# Fitting an antibody to a MarR family regulator

This site poses a problem of mixed chemistry. Its helices present oily side chains alongside acids, bases and amides, so a binder must cover hydrophobic surface without stranding polar groups. The target is a DNA-binding MarR family transcriptional regulator from Acidobacteriaceae, and the binder is an antibody Fv.

Target: MDESQRDQRYQQTRQALRAMKRILTHFRVLMDDELRPQGVTTAQMQVLFAVRNTPGSSGAQLARSCYITPQTTQALLKHLEEAGFIVRGKDPVNDRIVTARITPAGERLVQSVEKTVRGLQAGLWQGVTDSELTRFNALLERCLCNLDIADESAGGCR

Starting design: VH: EVQLVESGGGLVQPGGSLRLSCAASGFTIDFYNIHWVRQAPGKGLEWVASIGDGGGSTSYADSVKGRFTISADTSKNTAYLQMNSLRAEDTAVYYCARSVKGSFFYPPSNAMNYWGQGTLVTVSS VL: DIQMTQSPSSLSASVGDRVTITCRASQSIFNELAWYQQKPGSAPSLLIYSASNLQSGVPSRFSGSRSGTDFTLTISSLQPEDFATYYCQQYRYSPPWTFGQGTKVEIK

Co-folded model of the target and the binder:
Amino acid sequence: MDESQRDQRYQQTRQALRAMKRILTHFRVLMDDELRPQGVTTAQMQVLFAVRNTPGSSGAQLARSCYITPQTTQALLKHLEEAGFIVRGKDPVNDRIVTARITPAGERLVQSVEKTVRGLQAGLWQGVTDSELTRFNALLERCLCNLDIADESAGGCR
Amino acid sequence: EVQLVESGGGLVQPGGSLRLSCAASGFTIDFYNIHWVRQAPGKGLEWVASIGDGGGSTSYADSVKGRFTISADTSKNTAYLQMNSLRAEDTAVYYCARSVKGSFFYPPSNAMNYWGQGTLVTVSS
Amino acid sequence: DIQMTQSPSSLSASVGDRVTITCRASQSIFNELAWYQQKPGSAPSLLIYSASNLQSGVPSRFSGSRSGTDFTLTISSLQPEDFATYYCQQYRYSPPWTFGQGTKVEIK
């Protein structure tokens, strides 16, 4: 393998990483624009989906699963509660723990937002065949496994 | 209150058929994944089948492919497992369980956070 | 298919003991692993999701951890209600989502 071929490969891989970052960044902007009339942000929706996924979760658990600070989590939960999308309560085993549960209004919001996101995703993948998407997902999985393999204790993907 | 109630189990001869039902209450199945998991007497848990998207996405264990069909009737908020060509090794307690579908905002999770009480299927001559 | 190798298959312990149960995945599943508890005559119940997150209502004496493809459930001080069978389950993005063989925790 000559030096020119190694350099071309490096440029191609950098281009792929740059494109992935730009796609995710722009998709988030488009999502926030579409969600603005519904009175919610993508950050609030991330927390609401986490609350739906694990009913009765604490703020600390939600902060960890959403990769945000406890302070940011509390602000997002306060907004969701004031808007009627969640209710707070106490954990049945340890009543010092304040928990969150989704309301019927929150469930309806989740349904509406999922419909909006599905529409944006369809636009993003326009012109991409099912075969191409299958191959793309396989490449992404290999890359994810390579990152996990970098952990010395990982068994590795095959 | 979230509940899952299985029914339709019983005694059947090899080669026979049964249809199991999983009636859901406290949530709508449209926006959750429903799973069937079975447990043979004295044995461990085995995933059997799953349905999501209100019936648009199904998957099956190799041991039941072609013999079992999972379906959903969203108007009745009920999932079904049609079991055909039953064999002795299909004898088990059949549980239905729920998980939350993934979204762009939150990674998919097929951790089964609610389970029914199970219904016994015995395949014996 | 992803195989889950759970050990030990059974153990005997006393109230107050620290108990450790291990699952090994045959390939990377990231943190997409759940732990379930099943008492005799009952359905399984979720203890831990995403390898280390406690389900609501689960006592803090339960904890989960991950090191590569090795996953551990720990009960820090065993209580009488913890005598049960424990299962791990991987749920990596596509089926089949396989269970470990189970670990029966019995009174010594």

All structures and binding outcomes here are computed predictions, not laboratory measurements. Numbering is sequential along each chain, and residues without a heavy-chain or light-chain label belong to the target. Each trial mutates the incumbent, the best design so far.

## The heavy-chain loops and their neighbours

Q: Does heavy-chain F104G make the antibody a weaker binder?

A: Yes, it is predicted to be far weaker. Heavy-chain Phe104, in CDR-H3, rests against Phe27 and Met31. With glycine, no reliable complex emerges, perhaps because this oily patch loses its cover and the loop becomes floppier.

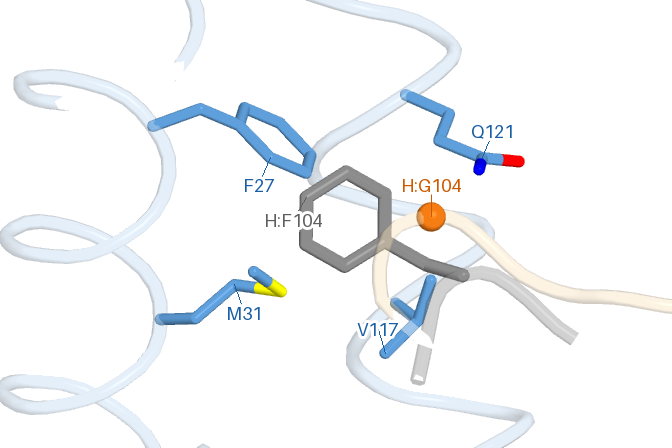
Heavy-chain F104G near Phe27 and Met31, with the old side chain gray, the new one orange and target residues blue. These views use one predicted model apiece and draw its polar contacts as dashes; the text follows the consensus of the predictions, so the two can differ.

Q: With heavy-chain Y32D/light-chain Y93S, does the binder become less sticky?

A: No, it is modelled as about equally sticky, and the incumbent stays. In CDR-H1, heavy-chain Tyr32 lies against Arg52 and hydrogen-bonds to Glu107; aspartate instead forms a salt bridge with Arg52, a plausible compensation. In CDR-L3, serine only grazes Glu141, where light-chain Tyr93 packs.

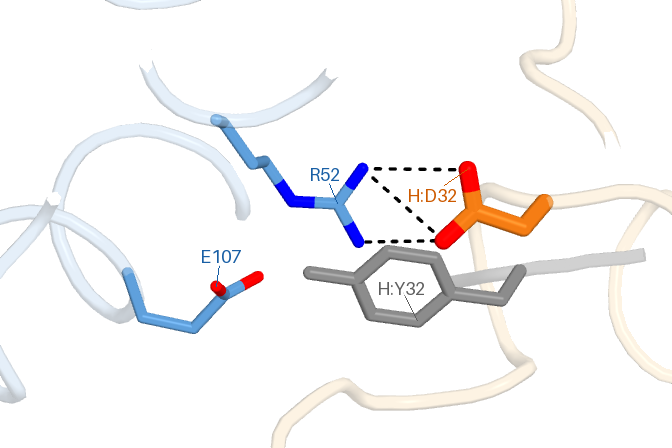
Heavy-chain Y32D beside Arg52 and Glu107.

Q: Which binds more tightly, heavy-chain S109T/light-chain N53Q or the incumbent?

A: Neither; the predictions look equivalent, so the incumbent remains. Heavy-chain position 109, in CDR-H3, trades a glancing contact with Asn53 for one with Thr54. Light-chain position 53, in CDR-L2, just brushes Arg64 either way.

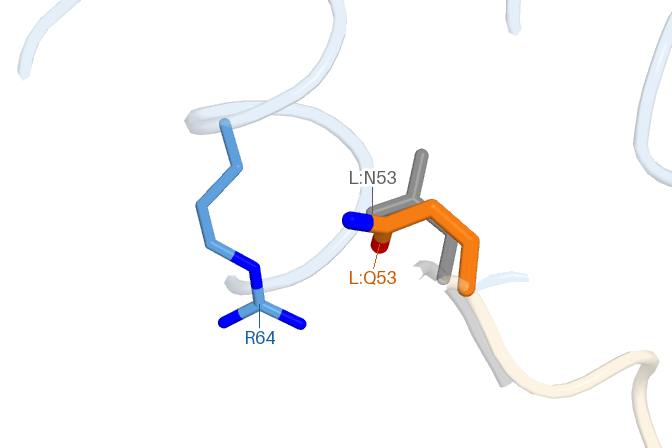
Light-chain N53Q beside Arg64.

Q: Does heavy-chain S109L strengthen or weaken the complex?

A: It is predicted to do neither and is not kept. Leucine packs against Asn53, which serine hardly reaches, but an oily contact with a polar amide may be worth little.

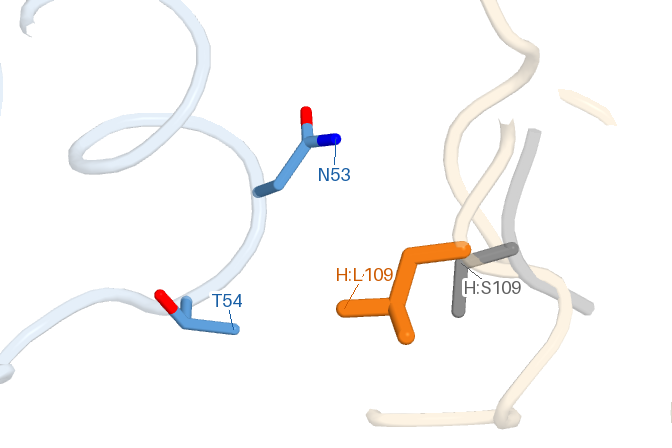
Heavy-chain S109L beside Asn53 and Thr54.

## The target's C-terminal stretch

Q: Does light-chain S28Y compromise binding?

A: It doesn't; predicted binding strengthens, and this becomes the incumbent. Light-chain Ser28, in CDR-L1, hydrogen-bonds to Asp148 and touches Cys157. Tyrosine retains both interactions and also packs against Cys145 and Asp148, so the gain probably comes from covering more surface while still offering a donor.

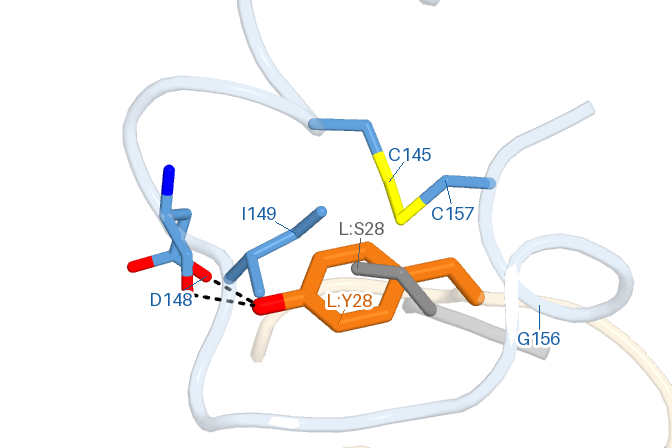
Light-chain S28Y among Cys145, Asp148 and Cys157.

## Around target Phe49, Arg52 and Glu114

Q: Does heavy-chain Y32A/S109H make the antibody a weaker binder?

A: Yes, far weaker by prediction, with no trustworthy pose. Alanine cannot reproduce heavy-chain Tyr32's contacts with Arg52 and Glu107. Histidine replaces heavy-chain Ser109, which in this incumbent hydrogen-bonds to Asn53. Either mutation could be responsible.

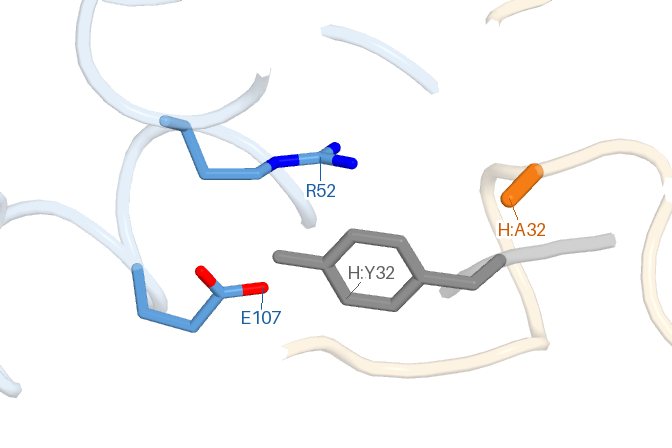
Heavy-chain Y32A beside Arg52 and Glu107.

Q: With heavy-chain Y106T, does the binder become less sticky?

A: No, it is expected to be about as sticky, and tyrosine stays. Heavy-chain Tyr106, in CDR-H3, packs against Phe49, Ala50 and Asn53. Threonine keeps Phe49 and hydrogen-bonds to Asn53, which may offset the lost packing, including heavy-chain Phe105's contact with Leu35.

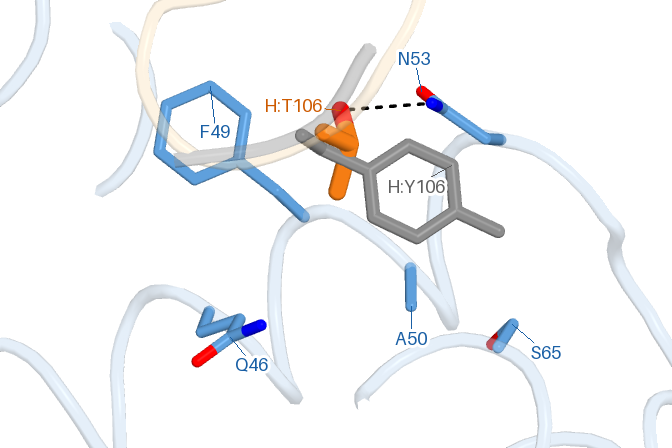
Heavy-chain Y106T near Phe49, Ala50 and Asn53.

Q: Which binds more tightly, heavy-chain F31D/S109Y or the incumbent?

A: The incumbent, by a wide predicted margin; the variant cannot be placed with confidence. Heavy-chain Phe31, in CDR-H1, packs against Gln111 and bonds to Arg52 through its backbone. Aspartate might be repelled by nearby Glu107, or tyrosine might crowd the spot where heavy-chain Ser109 meets Asn53.

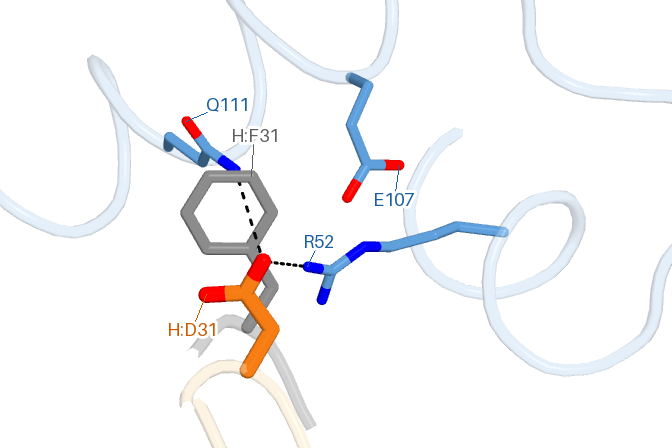
Heavy-chain F31D near Arg52, Glu107 and Gln111.

Q: Does heavy-chain K101R/light-chain L54I strengthen or weaken the complex?

A: Neither, as modelled, so the incumbent stands. Heavy-chain Lys101, in CDR-H3, scarcely reaches Arg52. Arginine forms a salt bridge with Glu114 but approaches the like-charged Arg118, and the effects may cancel. In CDR-L2, isoleucine preserves light-chain Leu54's backbone hydrogen bond to Gln61.

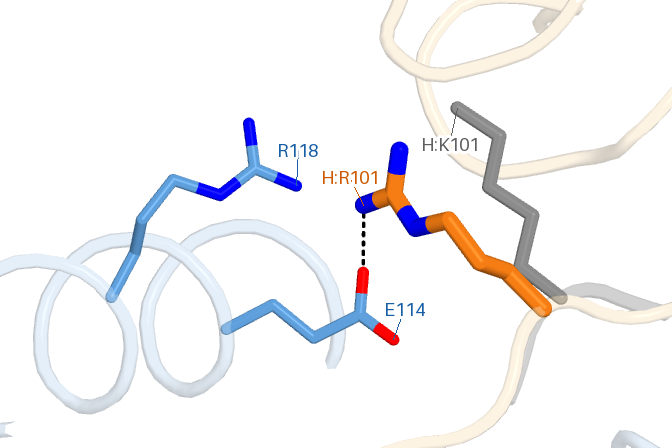
Heavy-chain K101R beside Glu114 and Arg118.

Q: Does heavy-chain S103V/light-chain N53K compromise binding?

A: Yes, predicted binding suffers badly, and no convincing pose is found. Heavy-chain Ser103, in CDR-H3, touches Phe49 and hydrogen-bonds to Glu114, a bond valine's side chain cannot make. Lysine adds positive charge where light-chain Asn53 skims Arg64. The two effects cannot be separated.

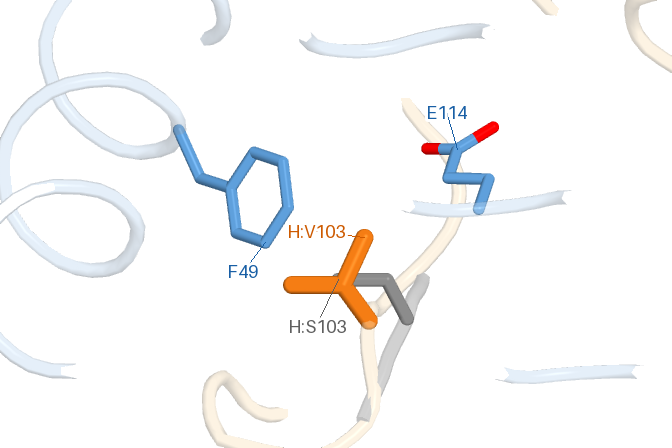
Heavy-chain S103V beside Phe49 and Glu114.

## The helix bearing target Glu141

Q: Does light-chain R92S make the antibody a weaker binder?

A: Yes, much weaker in the prediction, which leaves the pose uncertain. Light-chain Arg92, in CDR-L3, forms a salt bridge with Glu141. Serine has neither the charge nor the reach, suggesting that this pair anchors the light chain.

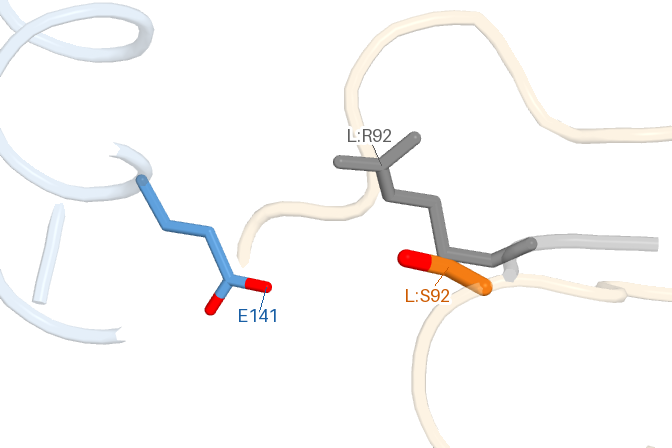
Light-chain R92S beside Glu141.

Q: With light-chain F30L/L54E, does the binder become less sticky?

A: Yes, it is computed to be less sticky and is dropped. Light-chain Phe30, in CDR-L1, covers Leu144, Cys145 and Asp148, whereas the smaller leucine only grazes Leu144 and Asp148. Glutamate at light-chain position 54 loses the backbone bond to Gln61. Both losses may contribute.

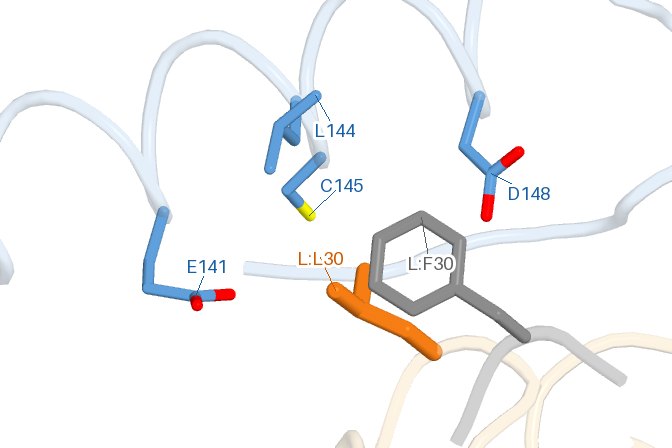
Light-chain F30L near Leu144, Cys145 and Asp148.

## The central helix and its flanks

Q: Which binds more tightly, heavy-chain Y32G/Y106L or the incumbent?

A: The incumbent is predicted to bind far more tightly. Glycine gives up the contacts with Arg52 and Glu107, while leucine keeps Phe49 and Ala50 but exchanges Asn53 for Gln46. The antibody shifts, losing light-chain packing against Thr54 and Gly56. Since alanine at heavy-chain position 32 also accompanies a large drop and aspartate does not, a side chain engaging Arg52 may matter, though none of these mutations is tested alone.

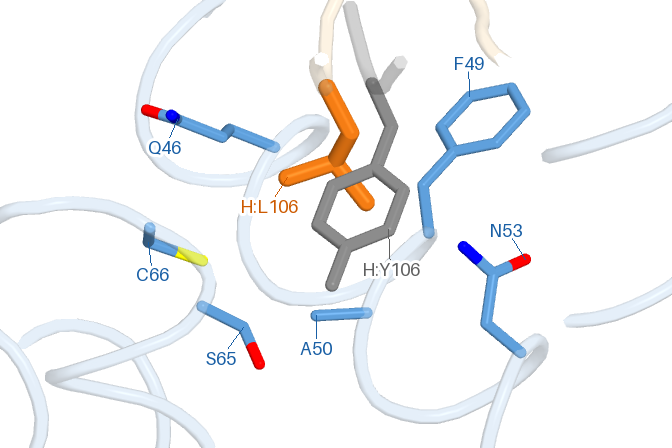
Heavy-chain Y106L near Gln46, Phe49, Ala50 and Asn53.

Q: Does heavy-chain F31Y/light-chain Y28H strengthen or weaken the complex?

A: It strengthens the modelled complex and becomes the incumbent. Heavy-chain Tyr31 keeps Gln111 and adds packing against Glu107, though the backbone bond to Arg52 drops out. Light-chain His28 reproduces tyrosine's contacts with Cys145, Asp148 and Cys157. The contacts do not settle which mutation helps.

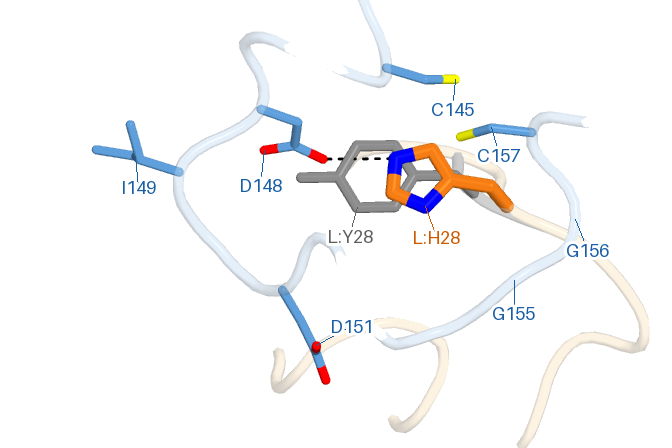
Light-chain Y28H among Cys145, Asp148 and Cys157.

Q: Does heavy-chain P108Y compromise binding?

A: It doesn't; predicted binding is far stronger, and the mutation is kept. Heavy-chain Pro108, in CDR-H3, makes no lasting contact. Tyrosine packs against Tyr67 and hydrogen-bonds to Asn53 through its backbone. Heavy-chain Lys101 and Asn110 also gain bonds to Asn53, and heavy-chain Tyr106 reaches Cys66. Removing proline may let the loop settle, outweighing the contacts that heavy-chain Tyr31 and Phe104 lose with Glu107 and Met31, respectively.

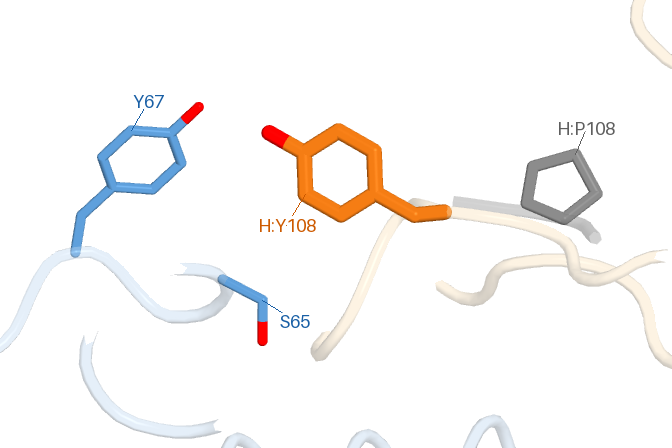
Heavy-chain P108Y near Ser65 and Tyr67, with the old binder laid onto the new pose.

## What this target wants

The best design carries heavy-chain F31Y/P108Y and light-chain S28H. Its interface is modelled with confidence, and it is predicted to bind far better than the start.

Final design: VH: EVQLVESGGGLVQPGGSLRLSCAASGFTIDYYNIHWVRQAPGKGLEWVASIGDGGGSTSYADSVKGRFTISADTSKNTAYLQMNSLRAEDTAVYYCARSVKGSFFYPYSNAMNYWGQGTLVTVSS VL: DIQMTQSPSSLSASVGDRVTITCRASQHIFNELAWYQQKPGSAPSLLIYSASNLQSGVPSRFSGSRSGTDFTLTISSLQPEDFATYYCQQYRYSPPWTFGQGTKVEIK

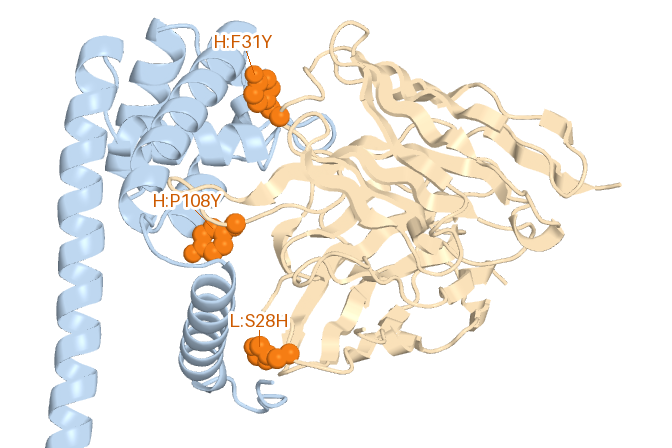
The final complex, with the target pale blue, the binder pale orange and side chains that differ from the start as orange spheres.

The predictions favor an aromatic CDR-H3: heavy-chain Phe104 on Phe27, heavy-chain Tyr108 on Tyr67, and hydrogen bonds around Asn53. Heavy-chain Phe105 sits among Met31, Leu35, Met45, Phe49 and Val117, but is never varied. Heavy-chain position 106 tolerates threonine.

They also favor a positive charge at light-chain position 92 for Glu141, and a hydrogen-bonding ring at light-chain position 28 for Asp148. Paired mutations suggest, less firmly, keeping rings at heavy-chain position 31 and light-chain position 30, a hydroxyl at heavy-chain position 103, and a partner for Arg52 at heavy-chain position 32.

The clearest things to avoid are stripping heavy-chain Phe104 or light-chain Arg92 down to small residues. Rings at heavy-chain position 109 are suspect, and a new salt bridge beside a like charge may bring no predicted gain.